Shaping a nanobody to a DUF1934 protein

The target is a DUF1934 domain-containing protein from Bacillota; the sequence used may represent just one domain. The site is a surface of beta strands and adjoining loops, mixing hydrophobic and charged side chains.

Target sequence: MAKIPIRIHMISNDTVQDFETFGIYDANLGILKYVDCDSSKTHVLLDFHNGTLTRENKDIKFILTFDINKDKILNCKLKEMNQILSFNLKTISLEQQEHLFRVSYEIIVERETISKIYYEINY

Starting nanobody: QVQLVESGGGSVQAGGSLRLSCAASGSTRYIALMAWFRQAPGKGREGVAVINSSPYIGDAVKGRFTISQDNAKNTLYLQMNSLKPEDTAMYYCAALDVIPGFDPDRTSDVFTYWGQGTQVTVSS

Predicted structure:
């Protein structure tokens, strides 16, 4: 599959980040993959069919599940120590259009919102 | 912010025991996980033990080390029995904070907070 240009715009707890890169889009499988700009070279997989976002490096794997109708989870897998942690994830808004994906979500611990994230990909 | 302070390190002969403590202070409410790591000179950092609903003990120390935590989860302990010269290392307490690992500018390290370490030296 050929790489395409993508643009990521993210707001995490009032910090704004913009990032441009190349990714792989498979329309038949409904997936978009790219490598983040962080020092760990985190591999990102957005699965439009299942409504999941996976972020993975050599030490840790995060799986976020989005559903506008029902609170879901953030799974955090620590590879070396074989630990799995789960946190509540509330999807505030979720939109997919041709060449555009947007999600706003919150991470909730003990009934308190600890993170608010807006994540947008133009592809 | 969370601060972690290790204590209880020292020198001991092989076969001896030591008990390490890690005191956590500051904004500890959101700590999801605490763990012990160690690093011997010239070697990489190695996971020793983590306490959670599914506890982990490293293969090299199974049967000899025991991890525990107080009721308030502000103090983490490592009981080290039947110590061997191979256990000689700087021992670190580490904490994973639920406040997010999703910032792309975050470091590559999974654990957010680290103590300064306490030296354990085991002589033959």
């Amino acid at each position: 599959m050929a790489k395409i240009p993508i643009r990521i715009h993210m707001i995490s707890n009032d910090t704004v980040q913009d990032f441009e890169t190349f990714g792989i889009y498979d329309a038949n499988l409904g997936i978009l993959k790219y490598v983040d700009c962080d020092s760990s070279k985190t591999h990102v997989l957005l699965d439009f069919h299942n409504g999941t976002l996976t972020r993975e490096n050599k030490d840790i794997k995060f799986i976020l599940t989005f559903d506008i109708n029902k609170d879901k989870i953030l799974n955090c897998k620590l590879k070396e120590m074989n630990q799995i942690l789960s946190f509540n994830l509330k999807t505030i808004s979720l939109e997919q259009q041709e060449h555009l994906f947007r999600v706003s979500y919150e991470i909730i611990v003990e009934r308190e919102t600890i993170s608010k994230i807006y994540y947008e990909i133009n592809y | 912010q969370v601060q972690l302070v290790e204590s209880g390190g020292g020198s001991v002969q092989a076969g001896g025991s030591l008990r390490l403590s890690c005191a956590a202070s500051g904004s500890t409410r959101y700590i999801a996980l605490m763990a012990w790591f160690r690093q011997a000179p010239g070697k990489g950092r190695e996971g020793v033990a983590v306490i959670n609903s599914s506890p982990y003990i490293g293969d090299a120390v199974k049967g000899r080390f025991t991890i525990s935590q107080d009721n308030a989860k502000n103090t983490l302990y490592l009981q080290m029995n039947s110590l061997k010269p191979e256990d000689t290392a700087m021992y670190y307490c580490a904490a994973l904070d639920v406040i997010p690992g999703f910032d792309p500018d975050r470091t590559s390290d999974v654990f957010t907070y680290w103590g300064q370490g306490t030296q354990v030296t085991v002589s033959s």

Residues are numbered sequentially along each chain rather than by an antibody scheme. All structures and binding effects here are computed, and none is an experimental finding. Each round mutates the binder from the running best, initially the starting design.

In round one, the binder with serine in place of Val98 and tyrosine in place of Pro104, both in CDR3, is predicted to match the running best. The pose shifts: position 98 gives up target Phe87, Val109 and Ile114, while Tyr104 reaches target Cys37. New framework and CDR contacts may offset the loss. Neither mutation is kept.

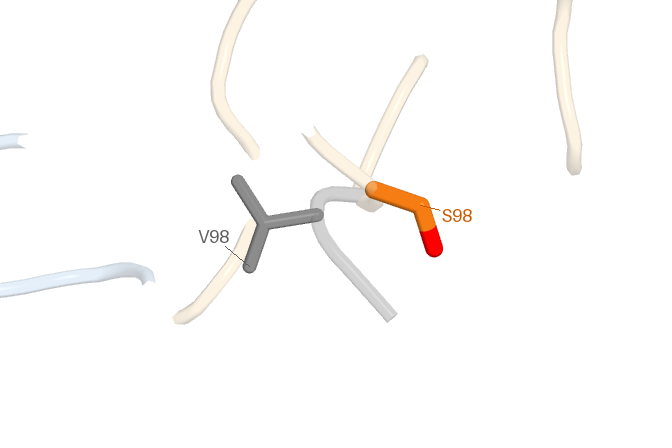
Serine in place of Val98, with the old binder overlaid on the new pose; close-ups show old side chains gray, new ones orange and target residues blue, though none is near enough here. These views use one predicted model apiece and draw its polar contacts as dashes; a bond that most other predictions lack is treated as absent in the text.

In round two, the complex bearing valine in place of Leu96 and aspartate in place of Val110, both in CDR3, is likely no different in strength from the running best. In a shifted pose, position 96 trades target Leu78 for Ile60 and Phe62, and Asp110 leaves the hydrophobic surface. Binder Arg29 loses its salt bridges, but fresh packing elsewhere may compensate. The running best stands.

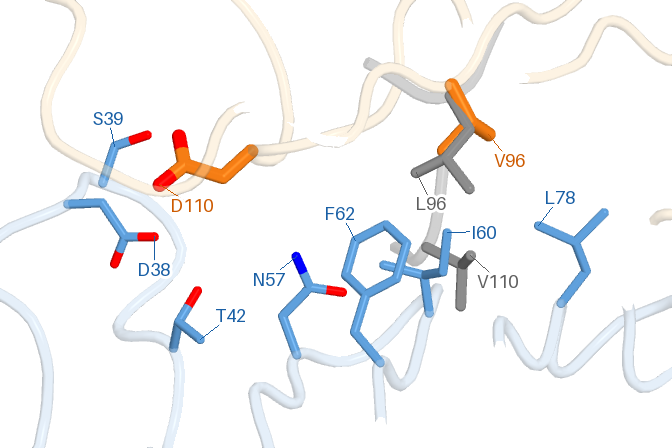
Aspartate in place of Val110 and valine in place of Leu96, overlaid on the new pose near target Asp38, Ile60, Phe62 and Leu78.

In round three, predicted affinity with tryptophan in place of Tyr56 (CDR2) and isoleucine in place of Leu96 turns out higher. Their partners remain target Met81 and Leu78, respectively. The broader indole may cover the methionine more fully, though the contacts do not settle the cause. Both mutations are carried forward.

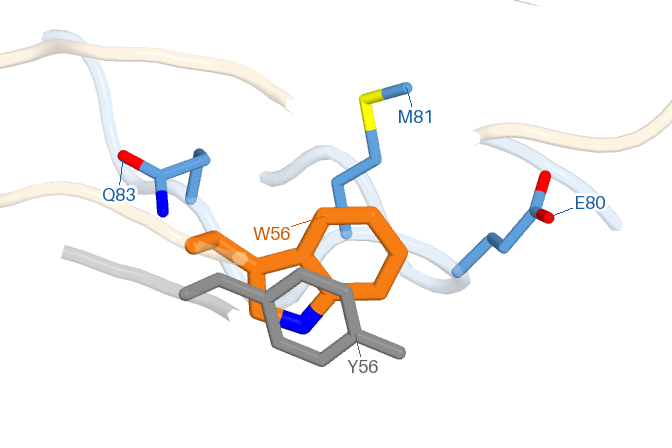
Tryptophan in place of Tyr56, beside target Glu80, Met81 and Gln83.

For round four, the model suggests that alanine in place of Val98, leucine in place of Gly101 and proline in place of Val110 together enhance recognition of the target. CDR3 resettles in a shifted pose. Where glycine had no stable contact, Leu101 lies against target Phe62, Cys76 and Phe87. Ala98 retains target Phe87, and Pro110 meets target Leu78 as well as Ile60. Burying more hydrophobic surface plausibly helps, although no single mutation can be credited. All three are kept.

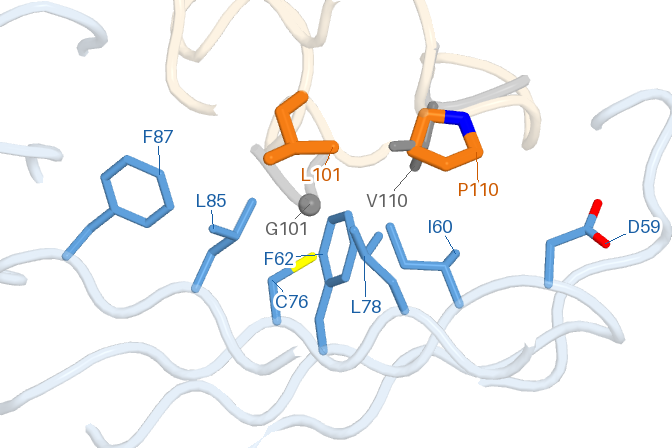
Leucine in place of Gly101 and proline in place of Val110, overlaid on the new pose near target Ile60, Phe62, Cys76, Leu78 and Phe87.

In round five, once serine is in place of Ala98 and threonine in place of Asp103, the modelled interaction is preserved as in the running best. Ser98 still touches target Phe87, and Thr103 takes over the hydrogen bond to target Ser12. These CDR3 replacements seem to do the same jobs, and are not retained.

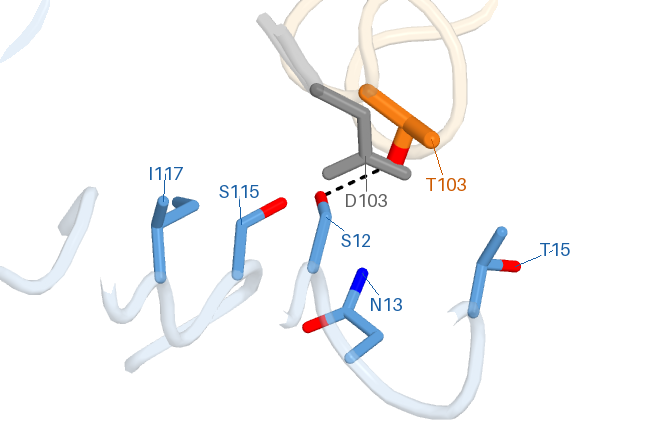
Threonine in place of Asp103, near target Ser12, Asn13 and Thr15.

Compared with the running best, the round-six binder, carrying proline in place of Asn52 (CDR2), tyrosine in place of Ile99 and asparagine in place of Thr107 (both CDR3), shows a large predicted loss of affinity. Previously Asn52 hydrogen-bonded to target Gln83 and Ile84, Ile99 engaged target Ile114 and Ser115, and Thr107 had no lasting contact. The mutant cannot be placed reliably, so the cause is uncertain; proline may distort CDR2, or tyrosine crowd the interface. The set is discarded.

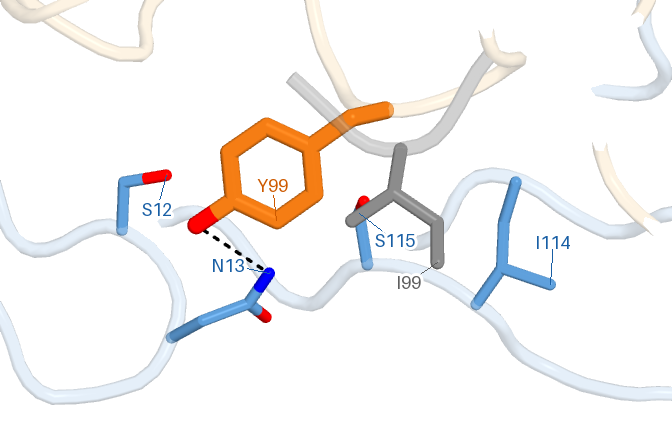
Tyrosine in place of Ile99, near target Ile114 and Ser115.

In round seven, the binder with phenylalanine in place of Tyr30 (CDR1) and glycine in place of Asn52 is expected to outbind the running best. Phe30 loses the hydrogen bond to target Glu112 but rests against it, Val109 and Ile114. Gly52 surrenders the asparagine's bonds, while neighboring Ser53 gains hydrogen bonds to target Gln83. Glycine may let CDR2 settle closer to the target strand. Both mutations are carried forward.

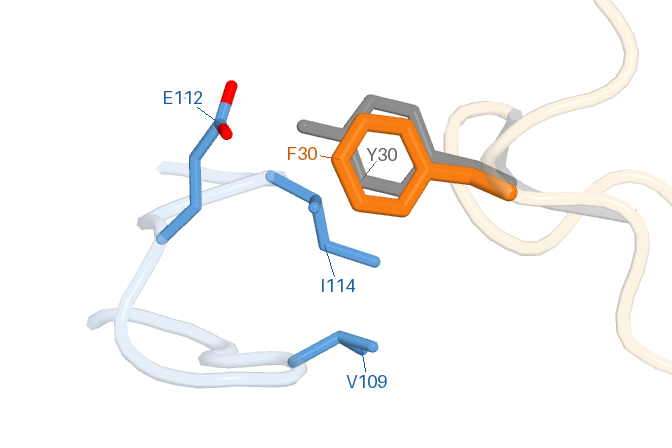
Phenylalanine in place of Tyr30, beside target Val109, Glu112 and Ile114.

In round eight, the complex bearing valine in place of Ser54 (CDR2) and tyrosine in place of Pro104 is likely tighter than with the running best. Val54 keeps the backbone hydrogen bond to target Gln83. Tyr104 retains contact with target Met10 and Gln17 and extends to Asp36 and Asp38, hydrogen-bonding to Asp36. A ring with a polar tip suits this mixed surface. The same tyrosine brought no net gain in round one, so any benefit probably depends on the pose and accompanying residues. Both mutations are kept.

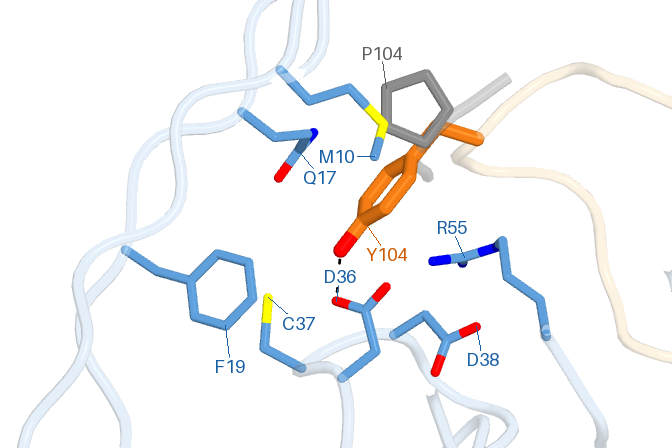
Tyrosine in place of Pro104, among target Met10, Gln17, Asp36 and Asp38.

In round nine, computed affinity with valine in place of Ile99 and serine in place of Thr112, both in CDR3, turns out essentially unchanged. Valine still reaches target Ile114, and binder position 112 stays clear of the target, so the trimmed methyl groups appear dispensable. The running best stands.

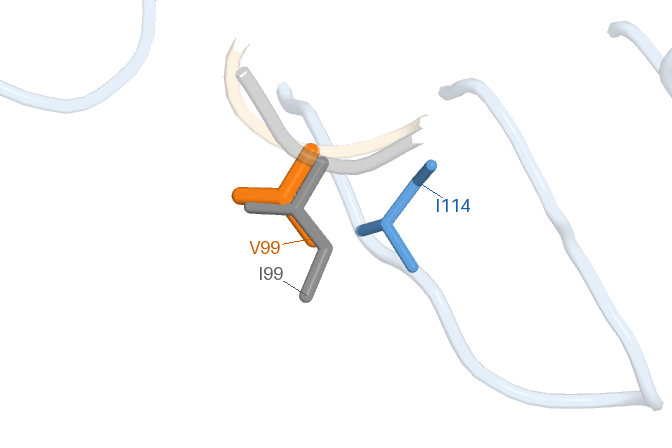
Valine in place of Ile99, beside target Ile114.

For round ten, the model suggests that phenylalanine in place of Val54 and serine in place of Pro110 hinder recognition. Phe54 loses the backbone bond to target Gln83, Ser110 only grazes target Leu78, and binder Ser108 loses its bonds to target Ser40 and Asp59. The bulky ring may displace CDR2, while losing proline may loosen CDR3. Neither is kept.

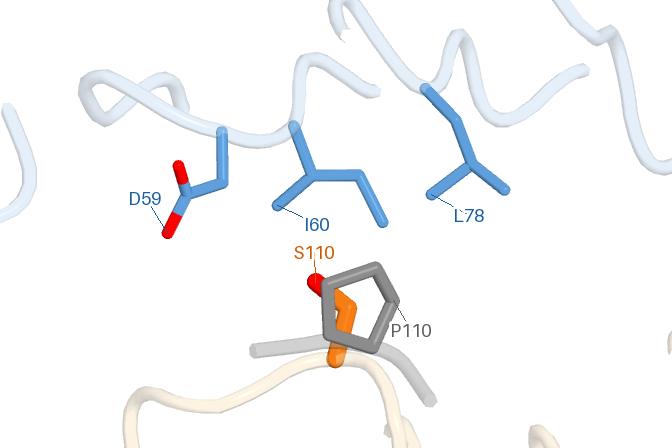
Serine in place of Pro110, near target Asp59, Ile60 and Leu78.

In round eleven, once glycine is in place of Ala35 (CDR1) and tyrosine in place of Arg106 (CDR3), the predicted interaction is undermined. Where arginine scarcely reached the target, Tyr106 hydrogen-bonds to target Arg55 and meets Phe62. However, Gly35 loses target Met81, and binder Ser53 and Ser108 each lose a hydrogen bond. These losses apparently outweigh the gains, and the pair is dropped.

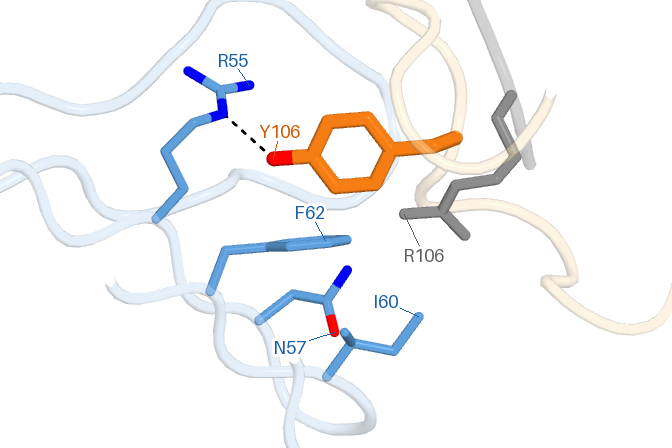
Tyrosine in place of Arg106, near target Arg55 and Phe62.

Compared with the running best, the round-twelve binder, carrying aspartate in place of Ala35 and glycine in place of Arg106, shows a predicted loss of affinity. Asp35 still touches target Met81, but sets a charge against a nonpolar side chain. Gly106 makes little contact, and binder Tyr104 parts from target Asp36, perhaps because the loop is more flexible. Neither mutation is kept.

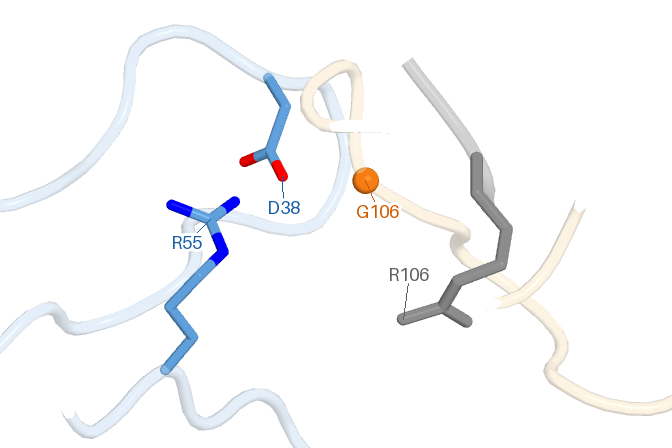
Glycine in place of Arg106, overlaid on the new pose near target Asp38 and Arg55.

In round thirteen, the binder with lysine in place of Arg29 (CDR1) and lysine in place of Phe102 (CDR3) is predicted to underperform the running best by a wide margin. Lys29 keeps the salt bridge to target Glu112 but not Glu110. Phe102 had nestled among target Phe62, Leu74, Phe87, Ile107 and Ile114, all of which Lys102 abandons. Emptying this hydrophobic pocket is probably the greater cost. Both mutations are dropped.

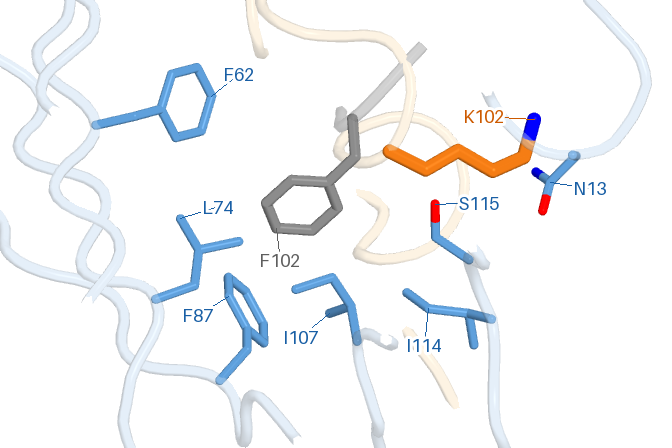
Lysine in place of Phe102, near target Phe62, Leu74, Phe87, Ile107 and Ile114.

In round fourteen, the complex bearing lysine in place of Phe30 and asparagine in place of Gly52 is likely far looser than with the running best. Lys30 forms a salt bridge with target Glu112 but loses Val109. Asn52 regains its former bonds at the expense of those between binder Ser53 and target Gln83. The new polar contacts seem poor substitutes for those they displace, and the pair is discarded.

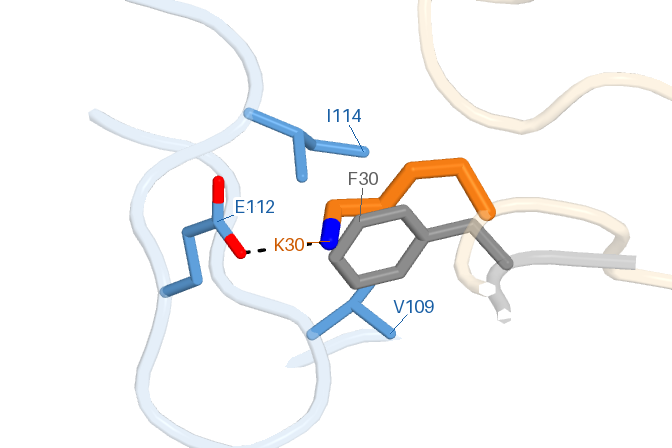
Lysine in place of Phe30, beside target Val109, Glu112 and Ile114.

In round fifteen, modelled affinity with phenylalanine in place of Ser53 and tryptophan in place of Phe102 turns out much lower. Phe53 retains the backbone bond to target Gln83 but loses the other bonds to Gln83 and Ile84. Trp102 stays in the pocket, trading target Ile114 for Ser115. The missing hydroxyl, an oversized ring or both may be responsible. Neither is kept.

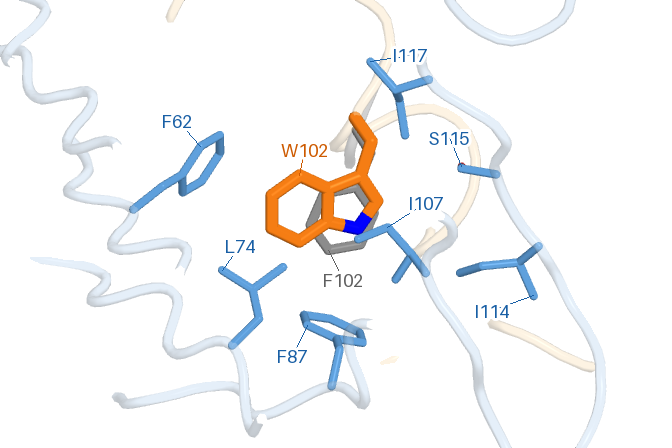
Tryptophan in place of Phe102, among target Phe62, Leu74, Phe87, Ile107 and Ser115.

For round sixteen, the model suggests that tyrosine in place of Phe30 and aspartate in place of Tyr104 hinder recognition. Tyr30 restores the hydrogen bond to target Glu112, but Asp104 forfeits all the ring's contacts, and binder Ser108 loses its bonds. Aspartate is short and is probably repelled by target Asp36 and Asp38. The pair is dropped.

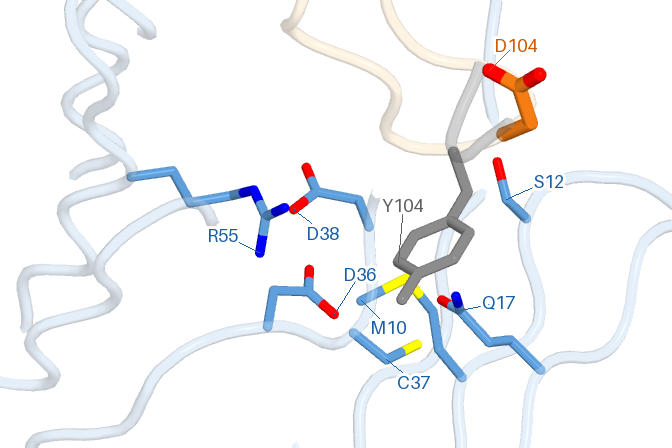
Aspartate in place of Tyr104, near target Met10, Gln17, Asp36 and Asp38.

The overall best is the round-eight design, which combines the mutations of rounds three, four, seven and eight. It has a confidently modelled interface and is predicted to bind far better than the start.

Final nanobody: QVQLVESGGGSVQAGGSLRLSCAASGSTRFIALMAWFRQAPGKGREGVAVIGSVPWIGDAVKGRFTISQDNAKNTLYLQMNSLKPEDTAMYYCAAIDAIPLFDYDRTSDPFTYWGQGTQVTVSS

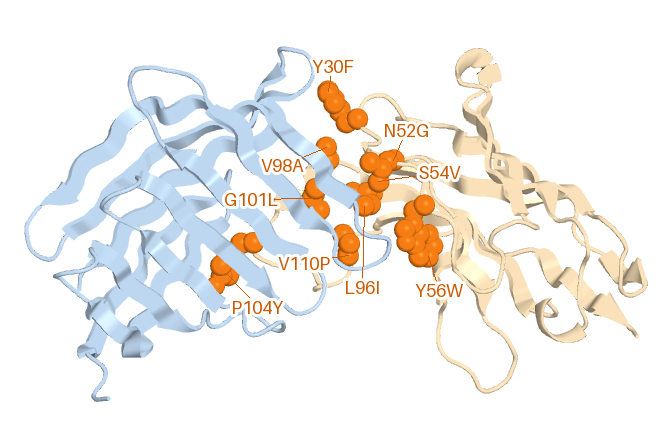
The whole final complex, with the target pale blue, the binder pale orange and side chains that differ from the start as orange spheres.

Because mutations were made in groups, their individual roles remain inferences. The predictions favor a hydrophobic CDR3, with Leu101 and Phe102 covering the patch around target Phe62 and Phe87, and Ile96 and Pro110 against target Leu78. They favor enclosing target Met81 with binder Ala35, Phe37 and Trp56, and placing a compact Gly52 and Ser53 beside target Gln83 and Ile84. At the margins, binder Phe30 suits target Val109 and Ile114, Arg29 pairs with target Glu110 and Glu112, and Tyr104 supplies a ring and hydroxyl near target Asp36. Modest changes at binder positions 98, 99, 103 and 112 appear tolerated. The predictions argue against charge at binder positions 35 and 102, lysine at 30, an acid at 104, and bulky rings at 53, 54 or, beyond the size of phenylalanine, 102.